Side-chain swaps in a minibinder against an archaeal gamma carbonic anhydrase family protein

The binder covers a long helix near the C-terminus of an archaeal gamma carbonic anhydrase family protein, together with neighbouring strands and loops. This surface is rich in charge at one end and more aromatic at the other. All structures and binding changes described here are computed, not measured.

Target sequence: MFDEKKIDETCFISSRSYVSGRVTVGKDSSVWPFVSVRGDLNRVVIGQRTNVQESVTIHVTVEHEVQIGDECTIGHGAVVHGATIGDRCIIGINATVLDGAEIGEGSIVAANALVTEGSSIPPHSLVVGVPGKVIRQLGEEARRRIADNAATYVTLARHYKNVEG

Starting binder, 87 residues: SGGMSEEEQQEQYEDKVIFIEIMLGAAQQYVDARKYGMSKEFIEEILEKIEEDVDEFLEEVESPEHAAALQQAFDAKLAALREELNQ

Predicted starting complex, target first:
């Protein structure tokens, strides 16, 4: 009934986080302290090698699930509510992505940015501000930085999983 | 000039700031992990690799003033991280 979580055994899920409902978390992903992931009204799907950093809130609506792709970084304190995030994205510290928004793969949503409901952000975009606007397209260097950051958190997650046991 | 407009140089600088902040954030995470048993030697290898990566991509910065500012900010933070690691 409410025990519908499907979390890959390789994941690090902090004992100080709250993960409840229809939540899927893929291989080598991590959920850090004080994160809330609540898949009660709809499902939350988190891909592989994705890190969800401290104090992030992920919630859904009846009409909007949450899908987060592979190799993403969801920065400290961000809010992902009813939104779809493509592979290899960074959602910056305290950024907010609202219901029905779609973030194209390889994008960076800057710290404190607000992506409004229903926004459709093209792949490889740098999004800044309130309301969030695409201010330019990102190139190969951004791809490398995003990938390296995701890999860092796979390494950290494996370490802390051993420590927390 | 190297073929970049002043506006393009400013955009390059802004992107490099973002990328350095990401790399320094990763570096800090590794240094913090020492308190939780991660090998100091391993962390030192990671910091060295990060330093090499930054040296490389700063060579791509068109504006000498921007390159100098980015280098100074990075070096100061990296030095602080190395000092923290040795405590």
């Amino acid at each position: 009934m409410f025990d519908e979580k499907k979390i890959d055994e390789t994941c690090f899920i902090s004992s100080r986080s709250y993960v409840s409902g229809r939540v899927t978390v893929g291989k080598d992903s991590s959920v850090w302290p004080f994160v809330s992931v609540r898949g009660d009204l709809n499902r939350v799907v988190i891909g592989q090698r994705t890190n969800v950093q401290e104090s992030v809130t992920i919630h859904v609506t009846v009409e909007h699930e949450v899908q987060i792709g592979d190799e993403c970084t969801i920065g400290h304190g961000a809010v992902v509510h009813g939104a779809t995030i493509g592979d290899r994205c960074i959602i910056g510290i305290n950024a907010t992505v609202l219901d029905g928004a779609e973030i194209g793969e390889g994008s960076i949503v800057a710290a404190n940015a607000l992506v409004t409901e229903g926004s459709s952000i093209p792949p490889h975009s740098l999004v800044v501000g309130v309301p969030g606007k695409v201010i330019r397209q990102l190139g190969e260097e951004a791809r490398r930085r995003i990938a390296d950051n995701a890999a860092t958190y796979v390494t950290l997650a494996r370490h802390y999983k051993n420590v927390e046991g | 000039s190297g073929g970049m407009s002043e506006e393009e140089q400013q955009e390059q600088y802004e992107d490099k700031v973002i990328f350095i902040e990401i790399m320094l954030g990763a570096a800090q995470q590794y240094v913090d992990a020492r308190k939780y048993g991660m090998s100091k030697e391993f962390i030192e290898e990671i910091l060295e690799k990060i330093e090499e990566d930054v040296d490389e991509f700063l060579e791509e910065v068109e504006s000498p003033e921007h390159a100098a500012a980015l280098q100074q900010a990075f070096d100061a933070k990296l030095a602080a991280l190395r000092e923290e690691l040795n405590q």

The binder's first helix supplies most of the contacts, with help from a loop and its second helix. Every swap is made in the binder, starting from the best design so far, and the partners named are target residues.

(1) The first trial swaps I to Y at position 22, where isoleucine packs against I90 and N149. What this produces is much weaker predicted binding. No reliable pose emerges, probably because the site cannot accommodate a large ring.

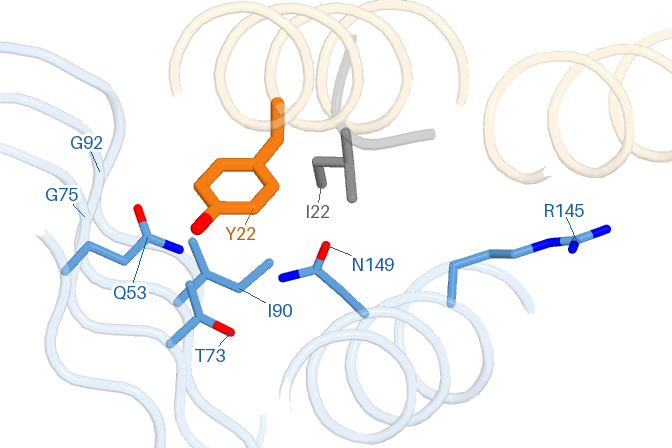
I to Y at position 22 near I90 and N149, with the old side chain gray, the new one orange and target residues blue. Each close-up shows one of several predicted models, with close polar atoms joined by dashes; some don't hold up in repeat predictions, and the text doesn't count them.

(2) The swaps are E to W at position 11, K to R at 16 and Q to M at 29. Binder E11 touches R136, K16 pairs with E141, and Q29 rests on Y153 and L156. With these modifications, predicted affinity falls steeply. The binder cannot be placed with confidence, and no single swap can be blamed.

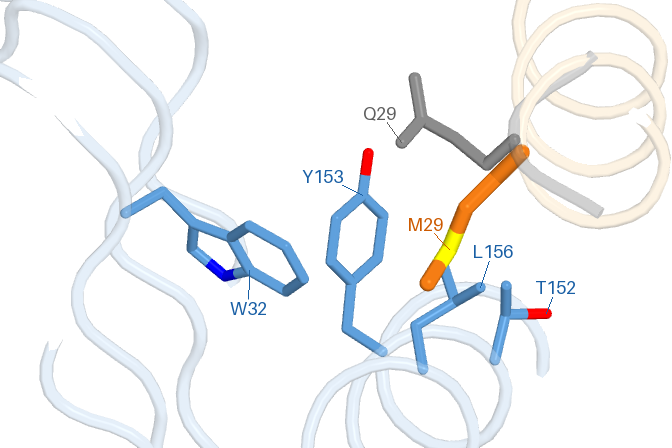
Q to M at position 29, overlaid on the earlier pose, near Y153 and L156.

(3) A to P at position 26 replaces an alanine lying against T152. Where this swap is made, computed affinity slips. Proline touches T152 and Y153, while binder Y30 gains a hydrogen bond to the T152 backbone and D53 a salt bridge to R145. Helix strain from proline, or simply its extra bulk, may outweigh these gains.

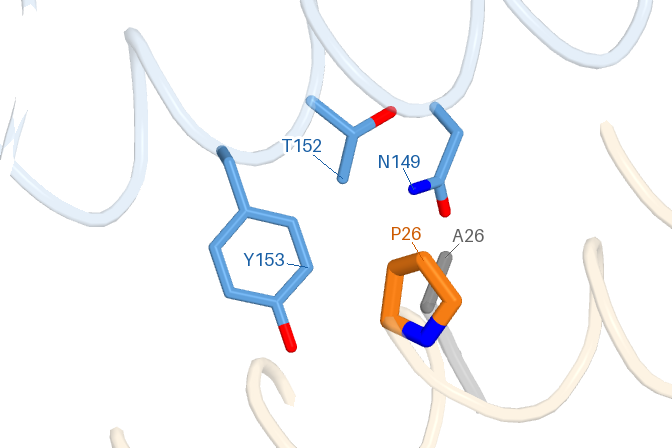
A to P at position 26 beside N149, T152 and Y153.

(4) A to K at position 33 alters a contact with Y160. The result is far weaker predicted binding, with no dependable pose. A long, charged chain probably fits poorly where a methyl group meets the ring.

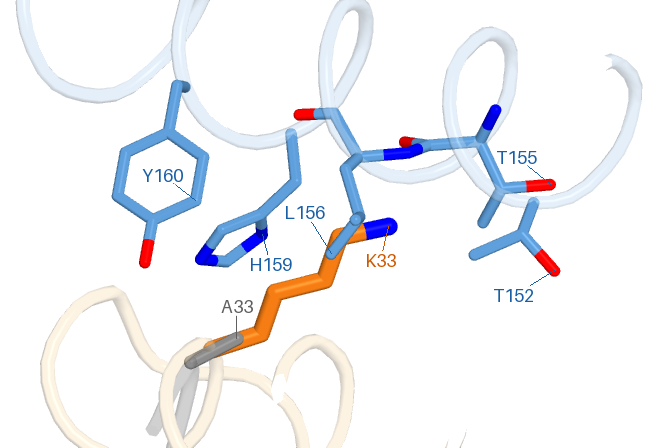
A to K at position 33, overlaid on the earlier pose, near L156, H159 and Y160.

(5) This trial combines E to R at position 14, I to Y at 18 and M to L at 38. The old residues form a salt bridge with R136, pack on L126 and touch H159, respectively. Modelled affinity falls sharply, and the pose is uncertain. Facing R136 with another arginine is one plausible cause among the three.

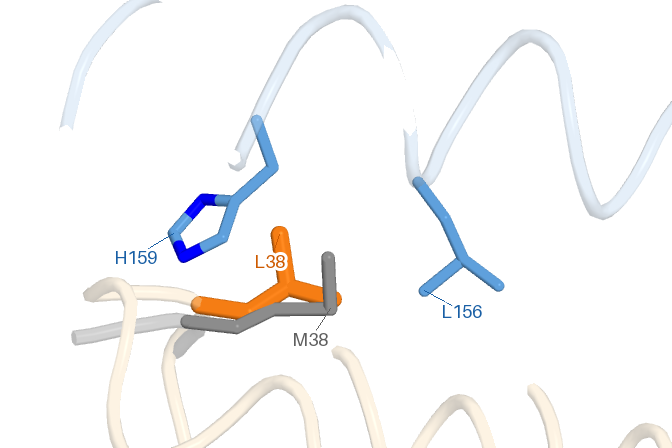
M to L at position 38, overlaid on the earlier pose, near L156 and H159.

(6) Y to H at position 36 changes a residue that packs on Y160 and makes a backbone hydrogen bond with H159. Here predicted affinity climbs, and this becomes the best design so far. Histidine keeps both interactions, so the contacts do not explain the gain.

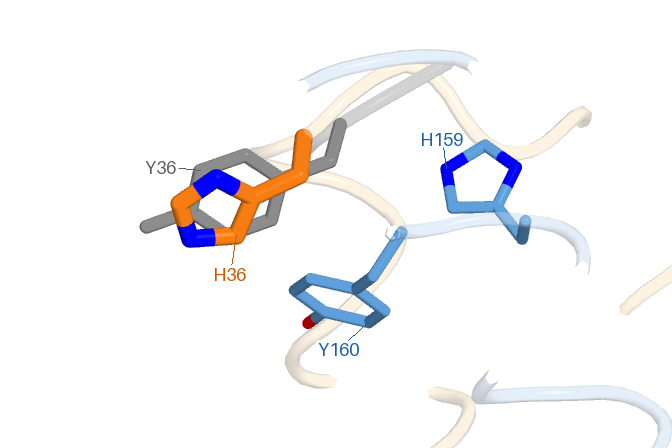
Y to H at position 36 beside H159 and Y160.

(7) The swaps are Q to A at position 29, D to G at 53 and E to K at 60. Binder Q29 packs on Y153 and L156, while D53 and E60 lie near the similarly charged D148 and E141. Together they produce much weaker predicted binding and no credible pose. Removing apparent repulsions is not enough, and the cause remains unresolved.

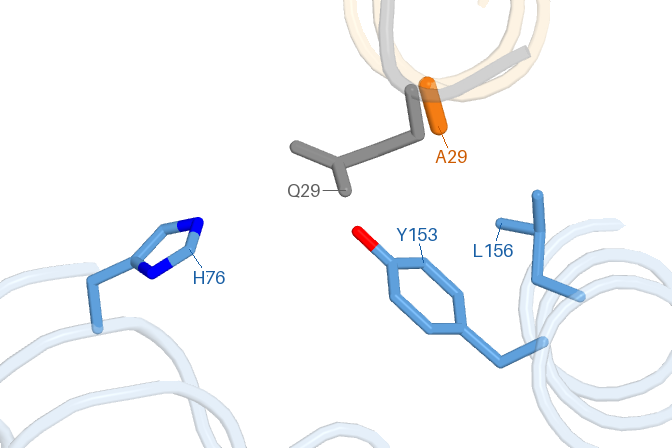
Q to A at position 29, overlaid on the earlier pose, near Y153 and L156.

(8) F to Y at position 19 accompanies M to Y at 23 and D to E at 32. Binder F19 packs on E141, A142 and R145, M23 meets R145, and D32 grazes Y160. Computed affinity holds roughly steady, and the swaps are not kept. The contacts persist, and Y23 adds a hydrogen bond to R145 without evident net benefit.

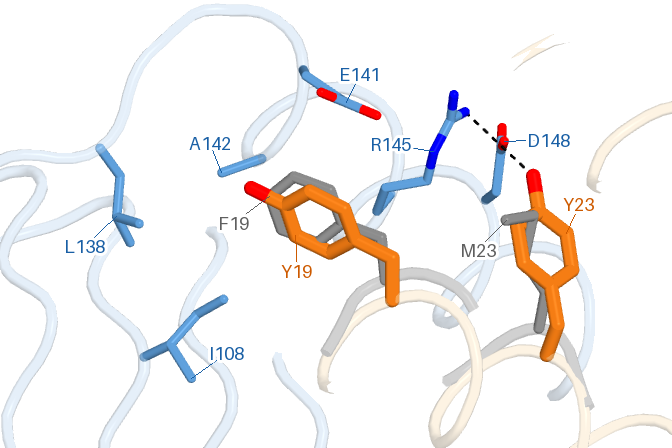
F to Y at position 19 and M to Y at 23, near E141, A142 and R145.

(9) E to K at position 60 is tried alone, reversing a negative charge near E141. Predicted affinity drops heavily, and no reliable pose is found. Charge alone would suggest the opposite, and the contacts offer no explanation.

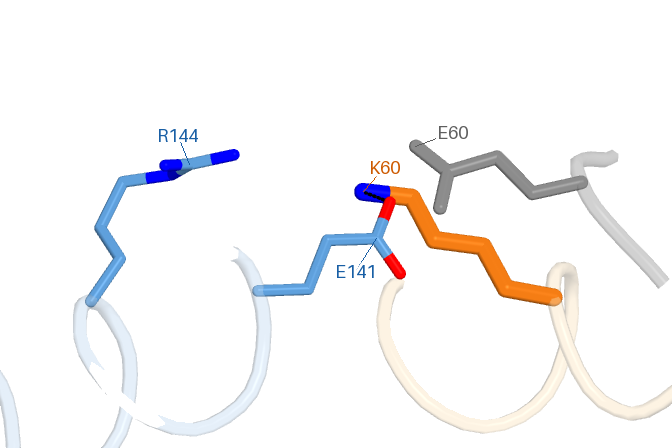
E to K at position 60 near E141 and R144.

(10) F to L at position 19 is paired with F to M at 57. Both rings touch E141, and F19 also meets A142 and R145. What the pair produces is tighter predicted binding, and both swaps carry forward. Binder L19 retains the ring's partners, and M57 adds R145. Elsewhere, binder D53 forms a salt bridge with R145 and Y30 bonds to the T152 backbone, while A26 eases off T152. The slimmer side chains may let R145 settle against the second helix.

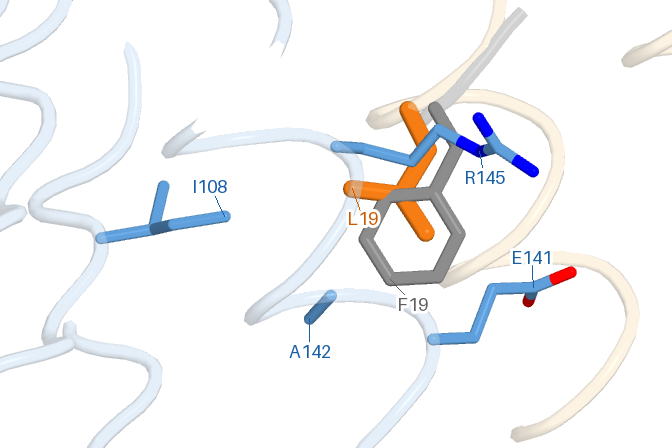
F to L at position 19 beside E141, A142 and R145.

(11) E to K at position 60 returns on this new background, where the glutamate still neighbours E141. Modelled affinity is about level, and the swap is not retained. Lysine lies near R144, apparently exchanging one repulsion for another, and binder L19 loses E141. The contrast with trial 9 suggests that this swap depends on its surroundings.

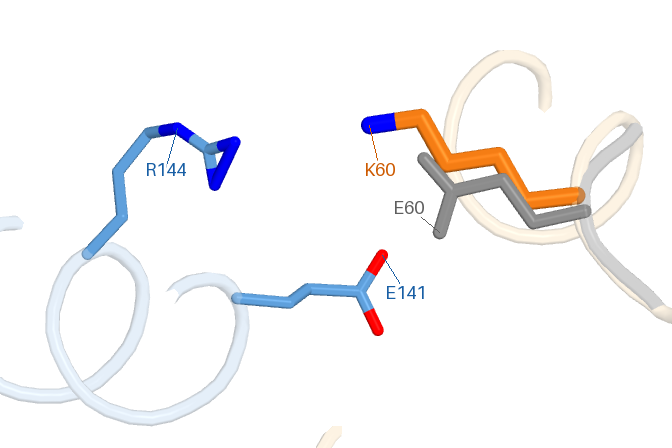
E to K at position 60 with E141 and R144.

(12) The swaps are D to E at position 15, M to A at 23 and A to K at 26. Binder D15 pairs with R136, M23 packs on R145, and A26 brushes N149, T152 and Y153. Predicted affinity slips. E15 keeps the salt bridge and reaches L126 and L138, and K26 packs on T152 and Y153, but A23 has no lasting partner. Binder E11 and E14 both lose R136, which may outweigh the added packing.

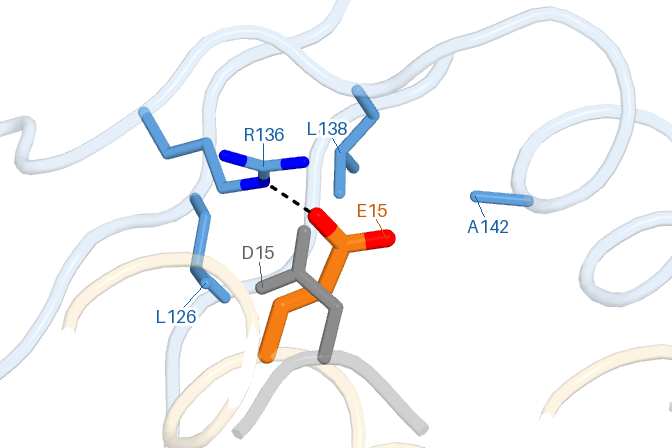
D to E at position 15 beside L126, R136 and L138.

(13) I to Q at position 22 revisits the contact with I90 and N149. It produces far weaker predicted binding, without a trustworthy pose. Together with trial 1, this suggests a need for a compact, nonpolar side chain.

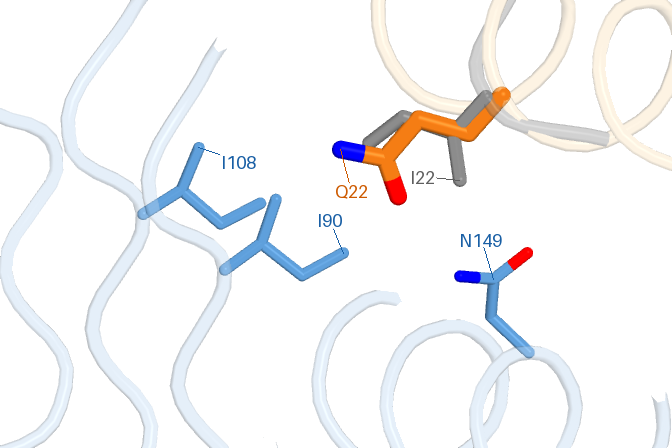
I to Q at position 22, overlaid on the earlier pose, near I90, I108 and N149.

(14) A to M at position 26 joins Q to M at 29 and H to Y at 36. Binder A26 skims N149, T152 and Y153, Q29 rests on Y153 and L156, and H36 engages H159 and Y160. Computed affinity falls greatly. M26 packs on N149 and T152 and M29 keeps the glutamine's partners, but Y36 lacks the bond to H159. Crowding may contribute, as may undoing the gain of trial 6.

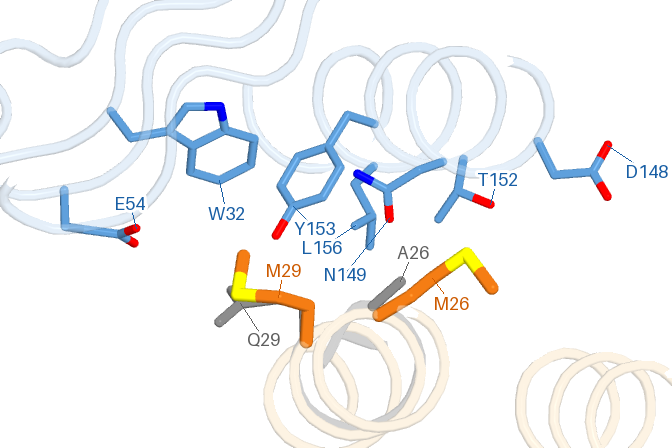
A to M at position 26 and Q to M at 29, near N149, T152, Y153 and L156.

(15) This trial makes Q to A at position 29, I to K at 50 and E to K at 60. Binder Q29 packs on Y153 and L156, I50 has no stable partner, and E60 neighbours E141. Predicted affinity climbs, and all three swaps are kept. The new residues touch the target only lightly. However, binder E56 gains salt bridges to R144 and R145, and Y30 another hydrogen bond to T152, while K16, L19 and M23 shed some packing. The binder may be settling differently, though no swap can take sole credit.

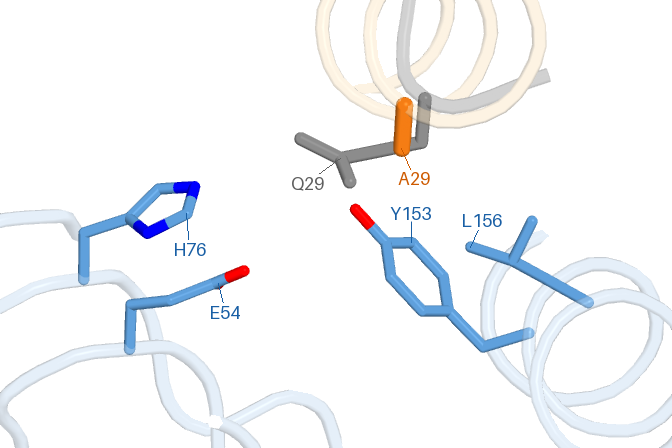
Q to A at position 29 near Y153 and L156.

(16) The swaps are L to I at position 19, A to K at 26 and A to Q at 33. Binder L19 meets A142 and R145, A26 meets Y153, and A33 meets Y160. Predicted binding is much weaker, and the pose is unresolved. Enlarging both alanines may hold the helix away from the target.

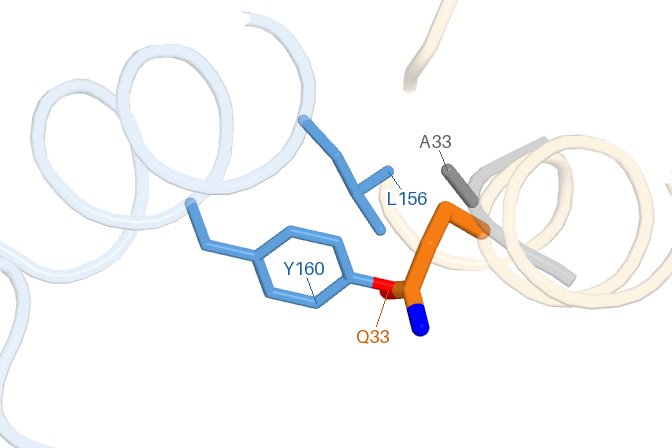
A to Q at position 33, overlaid on the earlier pose, near L156 and Y160.

(17) A to W at position 29 comes with D to I at 32 and M to D at 57. Binder A29 grazes Y153, L156 and Y160, D32 grazes Y160, and M57 packs on E141 and R145. Modelled affinity falls steeply, with no convincing pose. The bulky indole and the new acid near E141 are both possible causes.

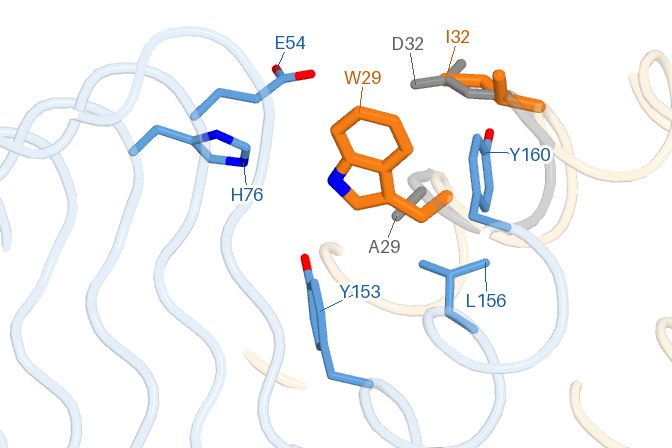
A to W at position 29 and D to I at 32, near Y153, L156 and Y160.

(18) The swaps are D to W at position 15, G to Y at 25 and A to L at 29. Binder D15 pairs with R136, while G25 and A29 lightly touch Y153. Predicted affinity drops substantially. W15 spreads across L126, R136, E141 and A142, Y25 reaches I93, and L29 packs on Y153 and L156. Yet the salt bridges from binder positions 14 and 15 to R136 vanish, and the added bulk apparently cannot replace them.

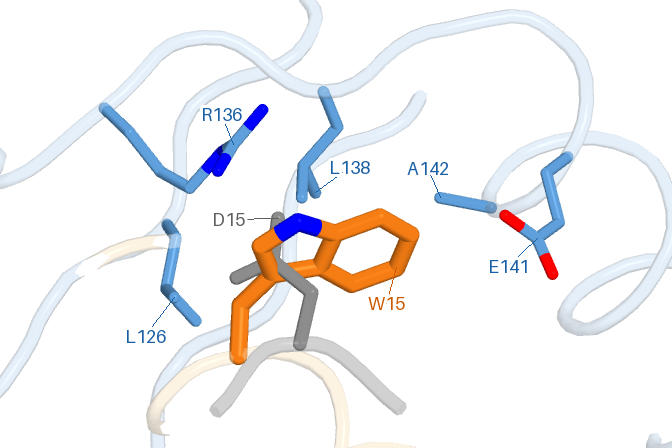
D to W at position 15 near L126, R136, E141 and A142.

The best design overall comes from trial 15 and carries L19, A29, H36, K50, M57 and K60. Its predicted binding is far stronger than that of the starting binder, and its interface is modelled with confidence.

Final sequence: SGGMSEEEQQEQYEDKVILIEIMLGAAQAYVDARKHGMSKEFIEEILEKKEEDVDEMLEKVESPEHAAALQQAFDAKLAALREELNQ

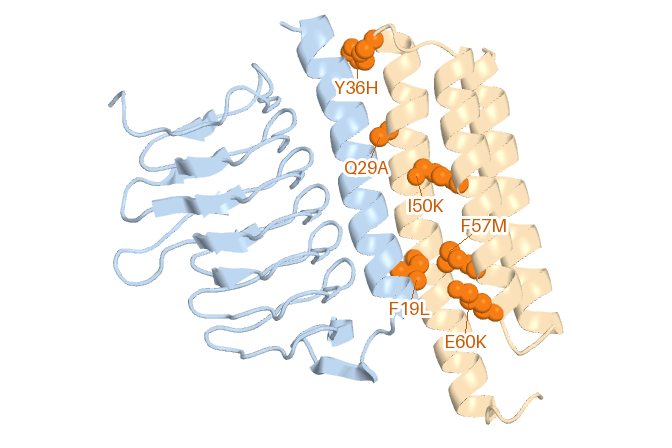
The final complex, with the target pale blue, the binder pale orange and side chains that differ from the start as orange spheres.

Against this target, the predictions favor acids facing the arginines: binder E14 and D15 at R136, D53 at R145, and E56 at R144 and R145. Binder K16 complements E141. Moderately sized nonpolar residues supply the packing, with I18 on I108 and L126, L19 on A142 and R145, I22 on I90 and N149, and M57 on E141 and R145. Further along, the favored arrangement has alanines at binder positions 26, 29 and 33, Y30 hydrogen bonding to T152 and L156, F42 on T155, and H36 and M38 engaging H159, with H36 also on Y160.

The predictions discourage tyrosine or glutamine at position 22, proline at 26, long side chains at 26 or 33, and loss of the R136 salt bridges. Several of these preferences rest on combined swaps and are tentative, and a charge reversal such as that at position 60 must be judged in its own background.